Mutating a minibinder against a streptococcal MerR family regulator

Our target is a MerR family transcriptional regulator from Streptococcus, with this sequence: MSYTIKETSKRTGLTLHTIRHYCDLDLIPSLQRDENNNRIFDEASIHWLYAIKFLRQSQMSLKEIRQFFEKYQYDPTKSSDRKKLLQKAIQVSDEKLQQTIQEHDRLKHELEAYLDNVDCEKNKEI

We start from this 86-residue minibinder: SNLSEEEIRRLAGVKEYISAIFNYRMSEAEELLKDTLDEEAEVKAQGGQAKALEILEKAKDVVNNFMEEQQKLFQEFLEGYEKALQ

In silico complex, binder last:
């Protein structure tokens, strides 16, 4: 099944501008063109777009994602490759996770300040 | 599907990498949520002050919204992975 860039935008939730940008950077392996030189997207192309969408929440640059997609060779029969991949994934800085932790910490601090204040008011009531 | 063995390994490798990131994000978020739920139980046991419960509800929302967003993104990725193998 093949899709136009407009259909791909609708399916992935990515803007036309963003999809074109990823294509221009050669981020999508094996991207095809039709007889009129229009980009053709298939299910594998859409999978790679979802992969990019997921990875962009980390602090991986588009250049790092491109290099990962082009040069990564994973052999499932080698346990050392699996261990290295999992170790690398855990070490990736995650901007979205850190933002969530920070907002949660602010709310925990607000709670602690409130509860301390309540305890202080109770102690003043003799 | 007509994917070569190399293409299948490449798809599987990326899927494993993204799965590891997702599991890490969810494990961290679940720990925050557990801590928040434990503290909510303590506040309720001590009289359930409305302002404290309001703050705790916001803290749960922050974590749950993150987890729901991650689950949606990961599910979209997995659906694309399965279709690419067909």

All the structures and outcomes here are computed predictions, and none has been tested by experiment.

Let's begin with L73H/A84K, whose predicted interaction keeps about the strength of the starting design. On the binder's second helix, L73 rests against the target's K53, F54 and Q57, and histidine retains the last two. Near the binder's end, lysine at 84 trades the target's A44 for R11. Target F54 loses the binder's I21, F22 and R25 but gains its F77. The starting design remains our running best.

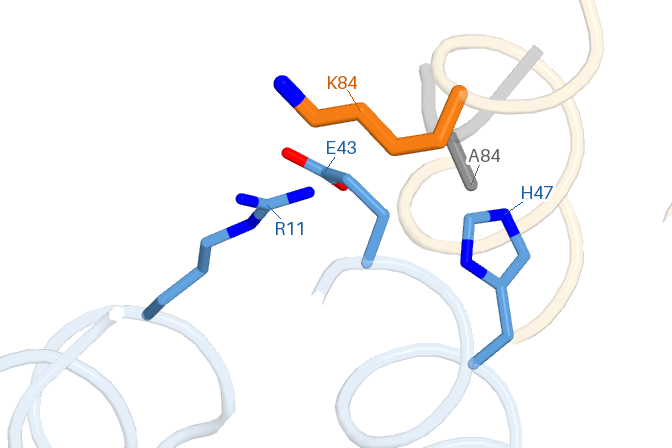
A84K near target R11, E43 and H47, with the old binder laid onto the new pose; in close-ups the old side chain is gray, the new one orange and target residues blue. These views use one predicted model apiece and draw its polar contacts as dashes; the text goes by what most predictions agree on, which may be fewer bonds.

In silico, the R9Y/E28F/K83Y variant's affinity declines relative to the running best. The binder's Y9 makes a backbone hydrogen bond with target Y74, and its F28 reaches target I101 as well as L97. Tyrosine at 83 stays against target E43 and removes a positive charge near target R11. That all sounds helpful, and although binder L32 loses I101, the contacts don't really explain the decline.

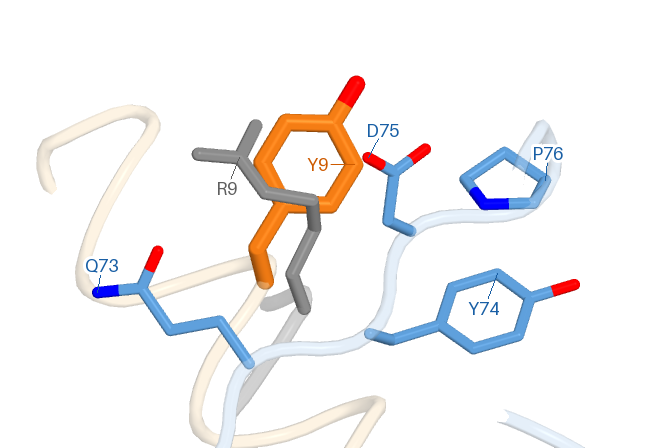
R9Y beside target Q73, Y74, D75 and P76.

For E16K/Y17G/Q49A/E76Y, the predicted effect on binding is strongly unfavorable. The binder's Y17 lies among the target's L55, F68, L85, K88 and A89, and glycine has no side chain to put there. The mutations at 16 and 76 remove salt bridges to target R82 and K53, while alanine at 49 lets go of target V118. The binder adopts a different pose, and we can't single out one cause.

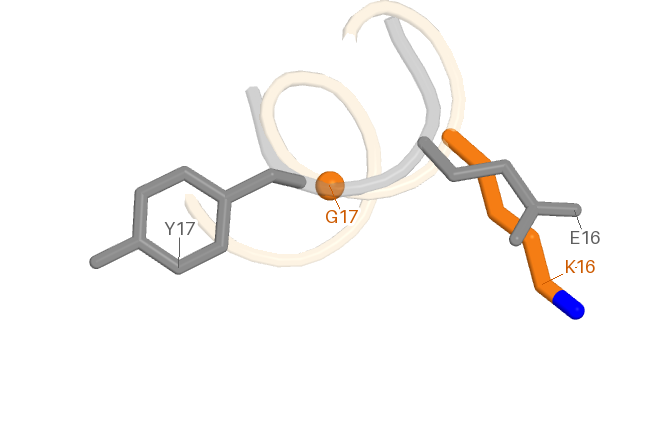
Y17G and E16K, with the old binder laid onto the new pose.

The modelled interaction of F22V/L32Q/E76K loses a great deal of strength against the running best. No reliable pose emerges, so we can only reason from the old contacts. Valine shrinks the side chain against target F54, glutamine puts a polar group by target I101 and H104, and lysine reverses the charge that paired with target K53. Any of these could hurt.

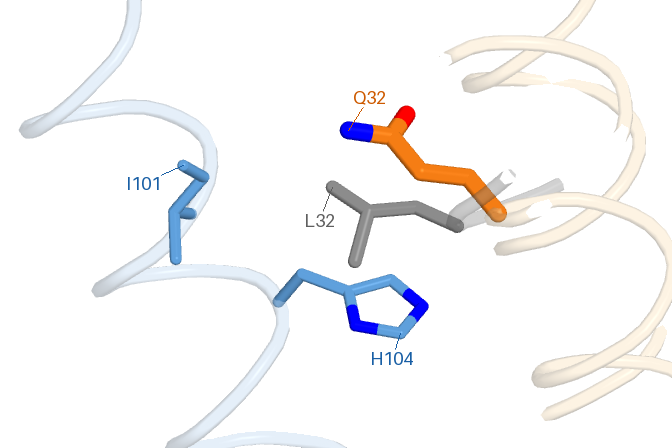
L32Q near target I101 and H104, with the variant laid onto the earlier design's pose.

With Y17R/K58F, computed affinity is on par with the running best. Arginine at 17 lies against the target's F68, Y72 and L86 and hydrogen bonds to the backbone of F68, so its long stem may partly stand in for the ring. Phenylalanine at 58 touches target L107, just as lysine does. We keep neither.

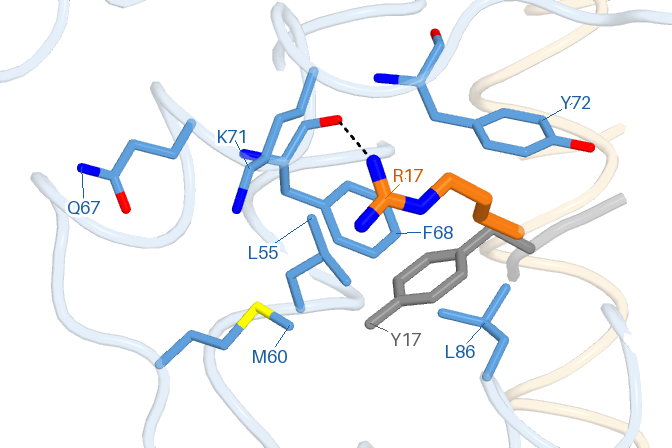
Y17R among target residues including F68, Y72 and L86.

R10A/E16Q/A20I/E76R is predicted to be unfavorable for binding. Alanine at 10 gives up contact with target P29 and a hydrogen bond to the backbone of target F69. The salt bridges from binder positions 16 and 76 also disappear, while isoleucine at 20 simply keeps alanine's partner, target L86. The lost polar contacts, taken together, are a plausible cause.

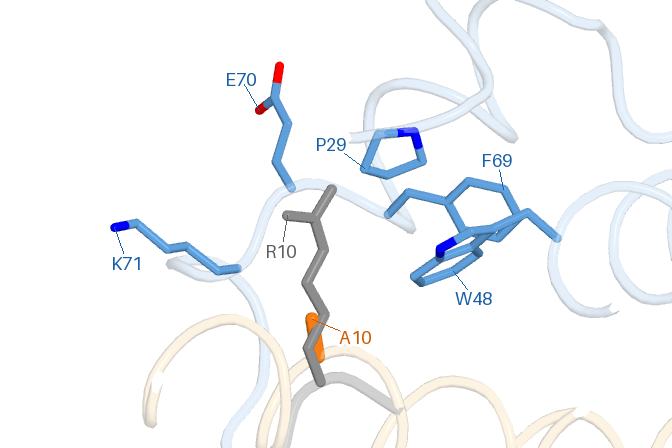
R10A near target P29, W48 and F69.

With Y17W/I21V/F74W, the predicted interaction is far weaker than that of the running best. Tryptophan at 17 leaves tyrosine's broad patch and touches only target L86. Valine at 21 holds target F54 but loses A89, and tryptophan at 74 merely grazes F54, where phenylalanine sits snugly. Bigger rings give less contact here, perhaps because they don't fit.

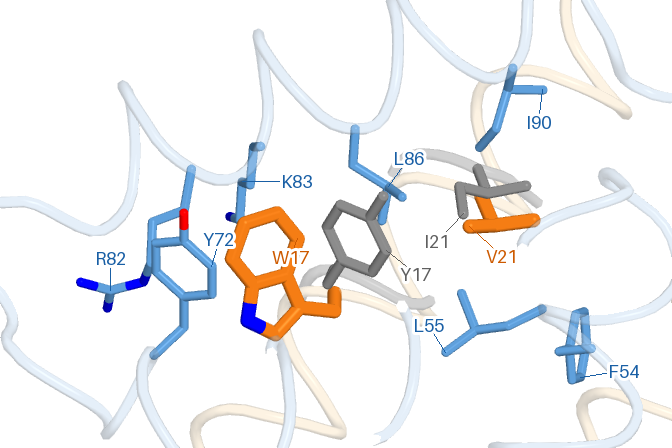
Y17W and I21V with target F54, L55 and L86.

In silico, the affinity of R10F/E39W falls below the running best. Phenylalanine at 10 finds target W48 and Y72 but cannot make arginine's hydrogen bond. Tryptophan at 39 lies along target K108, L111 and E112, without glutamate's salt bridge to K108. The pose shifts and the binder's L11 and V14 both leave W48, so the new contacts seem to come at the expense of existing ones.

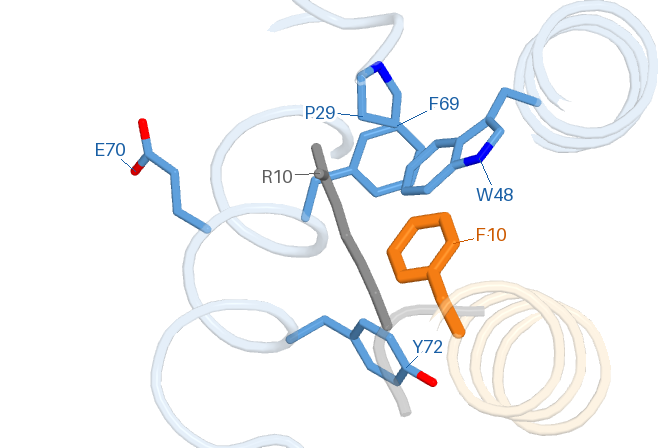
R10F near target P29, W48, F69 and Y72.

G13L/Y17M comes out neutral for predicted binding. Leucine at 13 reaches target R82, and methionine at 17 settles against target F68, Y72 and L86, the same partners arginine found. Elsewhere, binder R25 loses its hydrogen bond to target Q57. Position 17 apparently doesn't require a ring, but the starting design is still the running best.

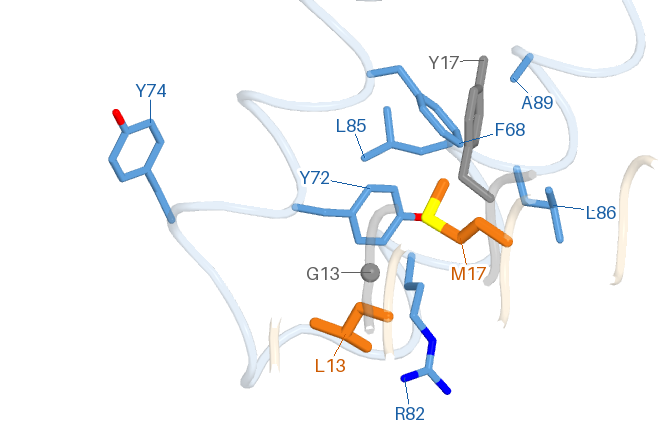
Y17M and G13L with target F68, Y72, R82 and L86.

The modelled interaction of L11M/V14M/D35E/G80A gains strength over the running best. Methionine at 11 keeps target H47 and W48, while methionine at 14 keeps target W48, F68 and F69 and adds A51. Alanine at 80 meets target I46, H47 and Y50, where glycine offers almost nothing, and alanine also favors a helix. Position 35 has no lasting contact either way. Fuller nonpolar packing is a likely explanation, though no mutation is tested alone. We carry all four forward.

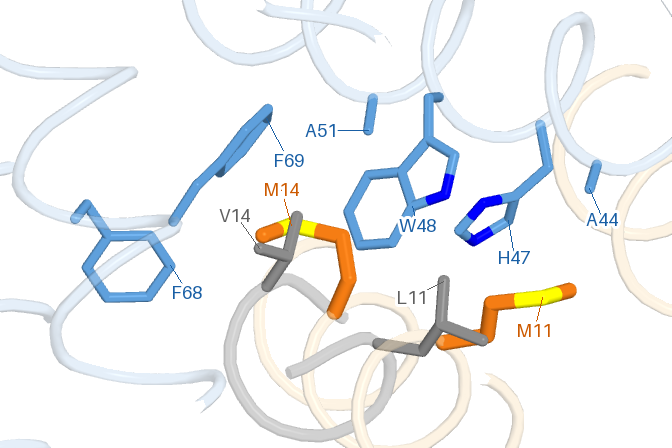
V14M and L11M against target H47, W48, A51, F68 and F69.

For E7L/R25Q/Q70A/K83H, computed affinity drops far below this new running best. The binder's R25 makes a salt bridge to target D94 and hydrogen bonds to target Q57, S58 and the backbone of F54. Glutamine replaces all that with a hydrogen bond to target S93. Positions 7 and 70 lose hydrogen bonds to target S30 and Q57, and 83 leaves target E43. The pose shifts, suggesting that these contacts together help position the binder.

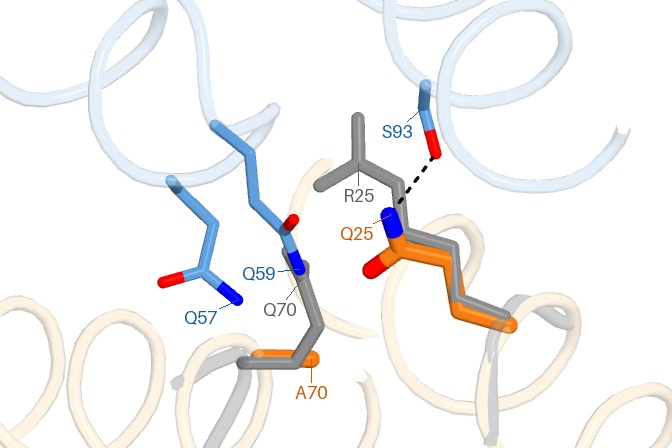
R25Q and Q70A near target Q57, Q59 and S93, with the old binder laid onto the new pose.

The predicted effect of G13V/R25Y/S27T is favorable for binding. Tyrosine at 25 gives up the salt bridge but keeps a hydrogen bond to target S58 and lays its ring against target L97. So arginine's network is replaceable, perhaps because tyrosine offers both a polar tip and a nonpolar face. Valine at 13 only brushes target Y72 and P76, and position 27 stays clear of the target. All three mutations join the running best.

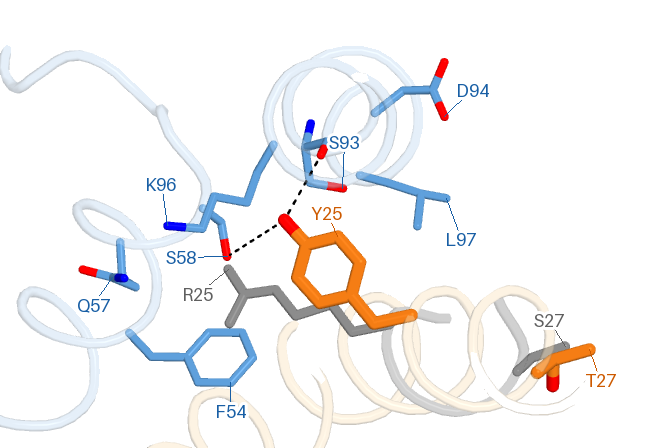
R25Y and S27T with target residues including S58, D94 and L97.

The predicted interaction of I18V/A20G loses strength against the running best. The binder's I18 nestles against target A51, F54 and L55, whereas valine, in a shifted pose, only skims target L86. Position 20 has little contact before or after, but glycine may loosen the helix. The binder's M11 and M14 also leave target W48, so two small trims disturb a much wider area.

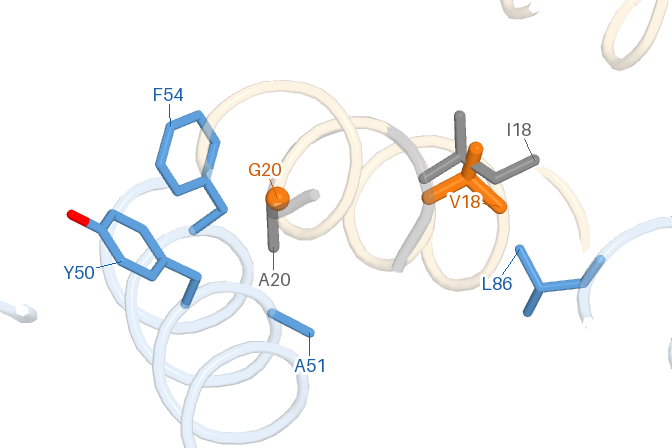
I18V and A20G near target Y50, A51, F54 and L86, with the old binder laid onto the new pose.

In silico, R10E/V13L/M14R has lower affinity than the running best. Glutamate at 10 leaves target W48 to pair with K71, and leucine at 13 reaches target M60 and F68. Arginine at 14 pairs with target D75, but it sits near the positive target R82 and abandons methionine's contacts with W48, A51, L55 and F69. The pose shifts, and the new salt bridges apparently don't repay the lost packing.

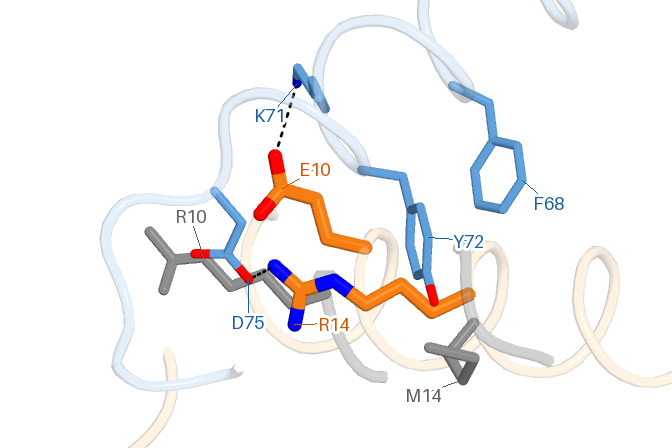
M14R and R10E near target F68, K71, Y72 and D75, with the old binder laid onto the new pose.

Y17I/E76Q is predicted to favor binding. Of tyrosine's many partners, isoleucine at 17 keeps only target L85. Glutamine at 76 stays on target Y50 and loses the salt bridge to K53. These local contacts don't explain the gain, although the first helix may sit better, since binder E16, I21 and Y25 gain packing on target R82, S93 and K96, respectively. We carry both mutations forward.

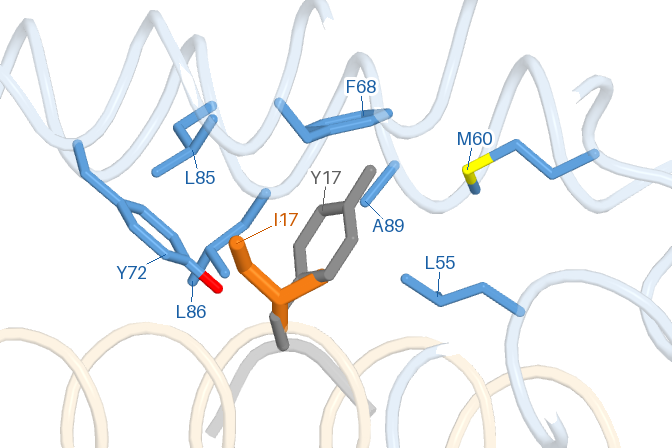
Y17I among target L55, M60, F68, L85 and A89.

With I18L/I21S/F77S, the modelled interaction is much weaker than that of the running best. Leucine at 18 leaves target A51, F54 and L55 for L86. Serine at 21 loses target F54, A89 and S93, and serine at 77 loses target H47, Y50 and A51. The pose shifts, probably because small polar side chains cannot cover this largely nonpolar surface.

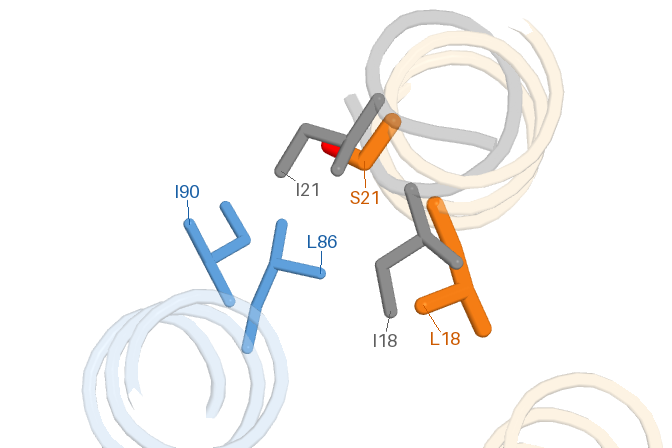
I21S and I18L near target L86 and I90, with the old binder laid onto the new pose.

The computed affinity of L3I/R10M/E16D is about level with the running best. Isoleucine at 3 gains a firmer contact with target A44, and methionine at 10 keeps target W48 but loses Y72. Aspartate at 16 preserves the salt bridge to target R82, without glutamate's packing on R82 and L86. Gains and losses seem to cancel, and we keep the running best.

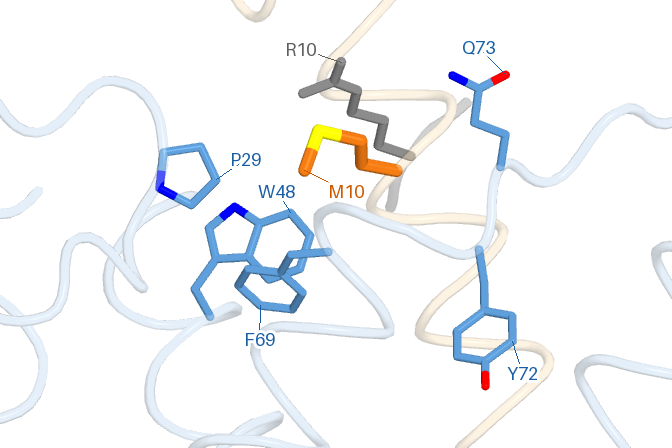
R10M near target W48 and Y72.

For K51H/K58R/Q70K/F77M, the predicted effect is unfavorable for binding. Histidine at 51 stays on target Y114, and positions 58 and 70 add salt bridges to target E110 and D94, though R58 also approaches the positive target R106. Methionine at 77 keeps phenylalanine's partners. Repulsion, the missing ring or binder M14's lost contact with target L55 could matter, but the contacts give no clear answer.

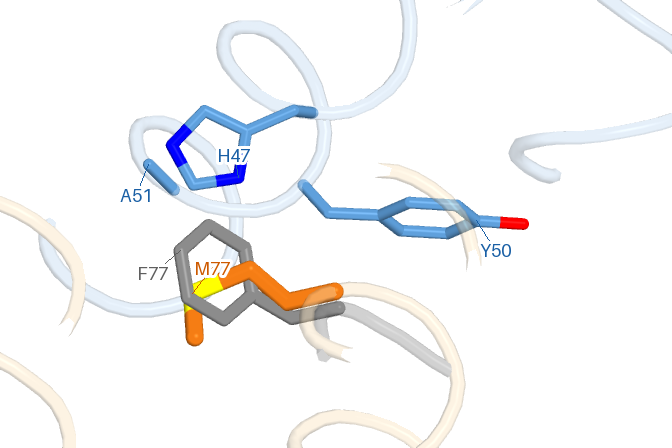
F77M against target H47, Y50 and A51.

The predicted interaction of Y25R/F66E/F77M loses much of the running best's strength. Arginine at 25 puts a positive charge by target K96, and glutamate at 66 forms a salt bridge to that lysine. Both positions lose target L97, which their rings covered. Methionine at 77 again keeps the same neighbors. Uncovering L97 is a plausible cost, though three aromatic rings go at once.

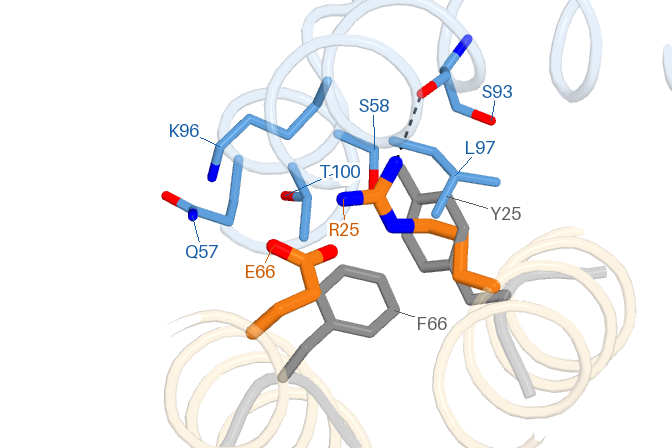
Y25R and F66E with target S93, K96, L97 and T100.

The best design overall is therefore the one we reach with Y17I/E76Q. It carries L11M/G13V/V14M/Y17I/R25Y/S27T/D35E/E76Q/G80A and is predicted to bind far better than the start. Here is its sequence: SNLSEEEIRRMAVMKEIISAIFNYYMTEAEELLKETLDEEAEVKAQGGQAKALEILEKAKDVVNNFMEEQQKLFQQFLEAYEKALQ

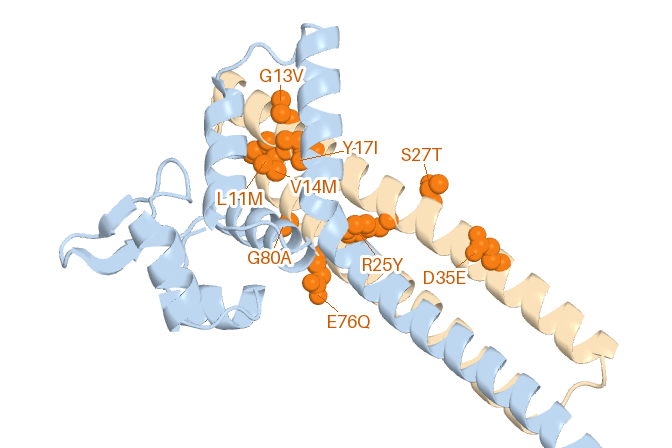
The final complex, with the target pale blue, the binder pale orange and side chains that differ from the start as orange spheres.

So what does this target want? The predictions favor two helices with a long, largely nonpolar face. On the binder's first helix, that means methionines at 11 and 14 around target W48, isoleucines at 18 and 21 around target F54, and an acidic residue at 16 facing target R82. Position 17 accepts several side chains, with isoleucine in the best design. On the second helix, they favor phenylalanine at 77 and alanine at 80 against target H47 and Y50, while neutral glutamine serves at 76. Aromatic rings at 25 and 66 cover target L97, and the binder's L32, I55 and L56 extend the packing to target I101, L107 and L111.

As for what to avoid, the predictions go against variants that shrink the side chains at 18, 21 or 77, put charge at 14 or 66, or place glycine or tryptophan at 17. Those mutations all come in combinations, so each preference is an inference. Across the variants, the predictions favor keeping the nonpolar face seated over adding salt bridges or sheer bulk.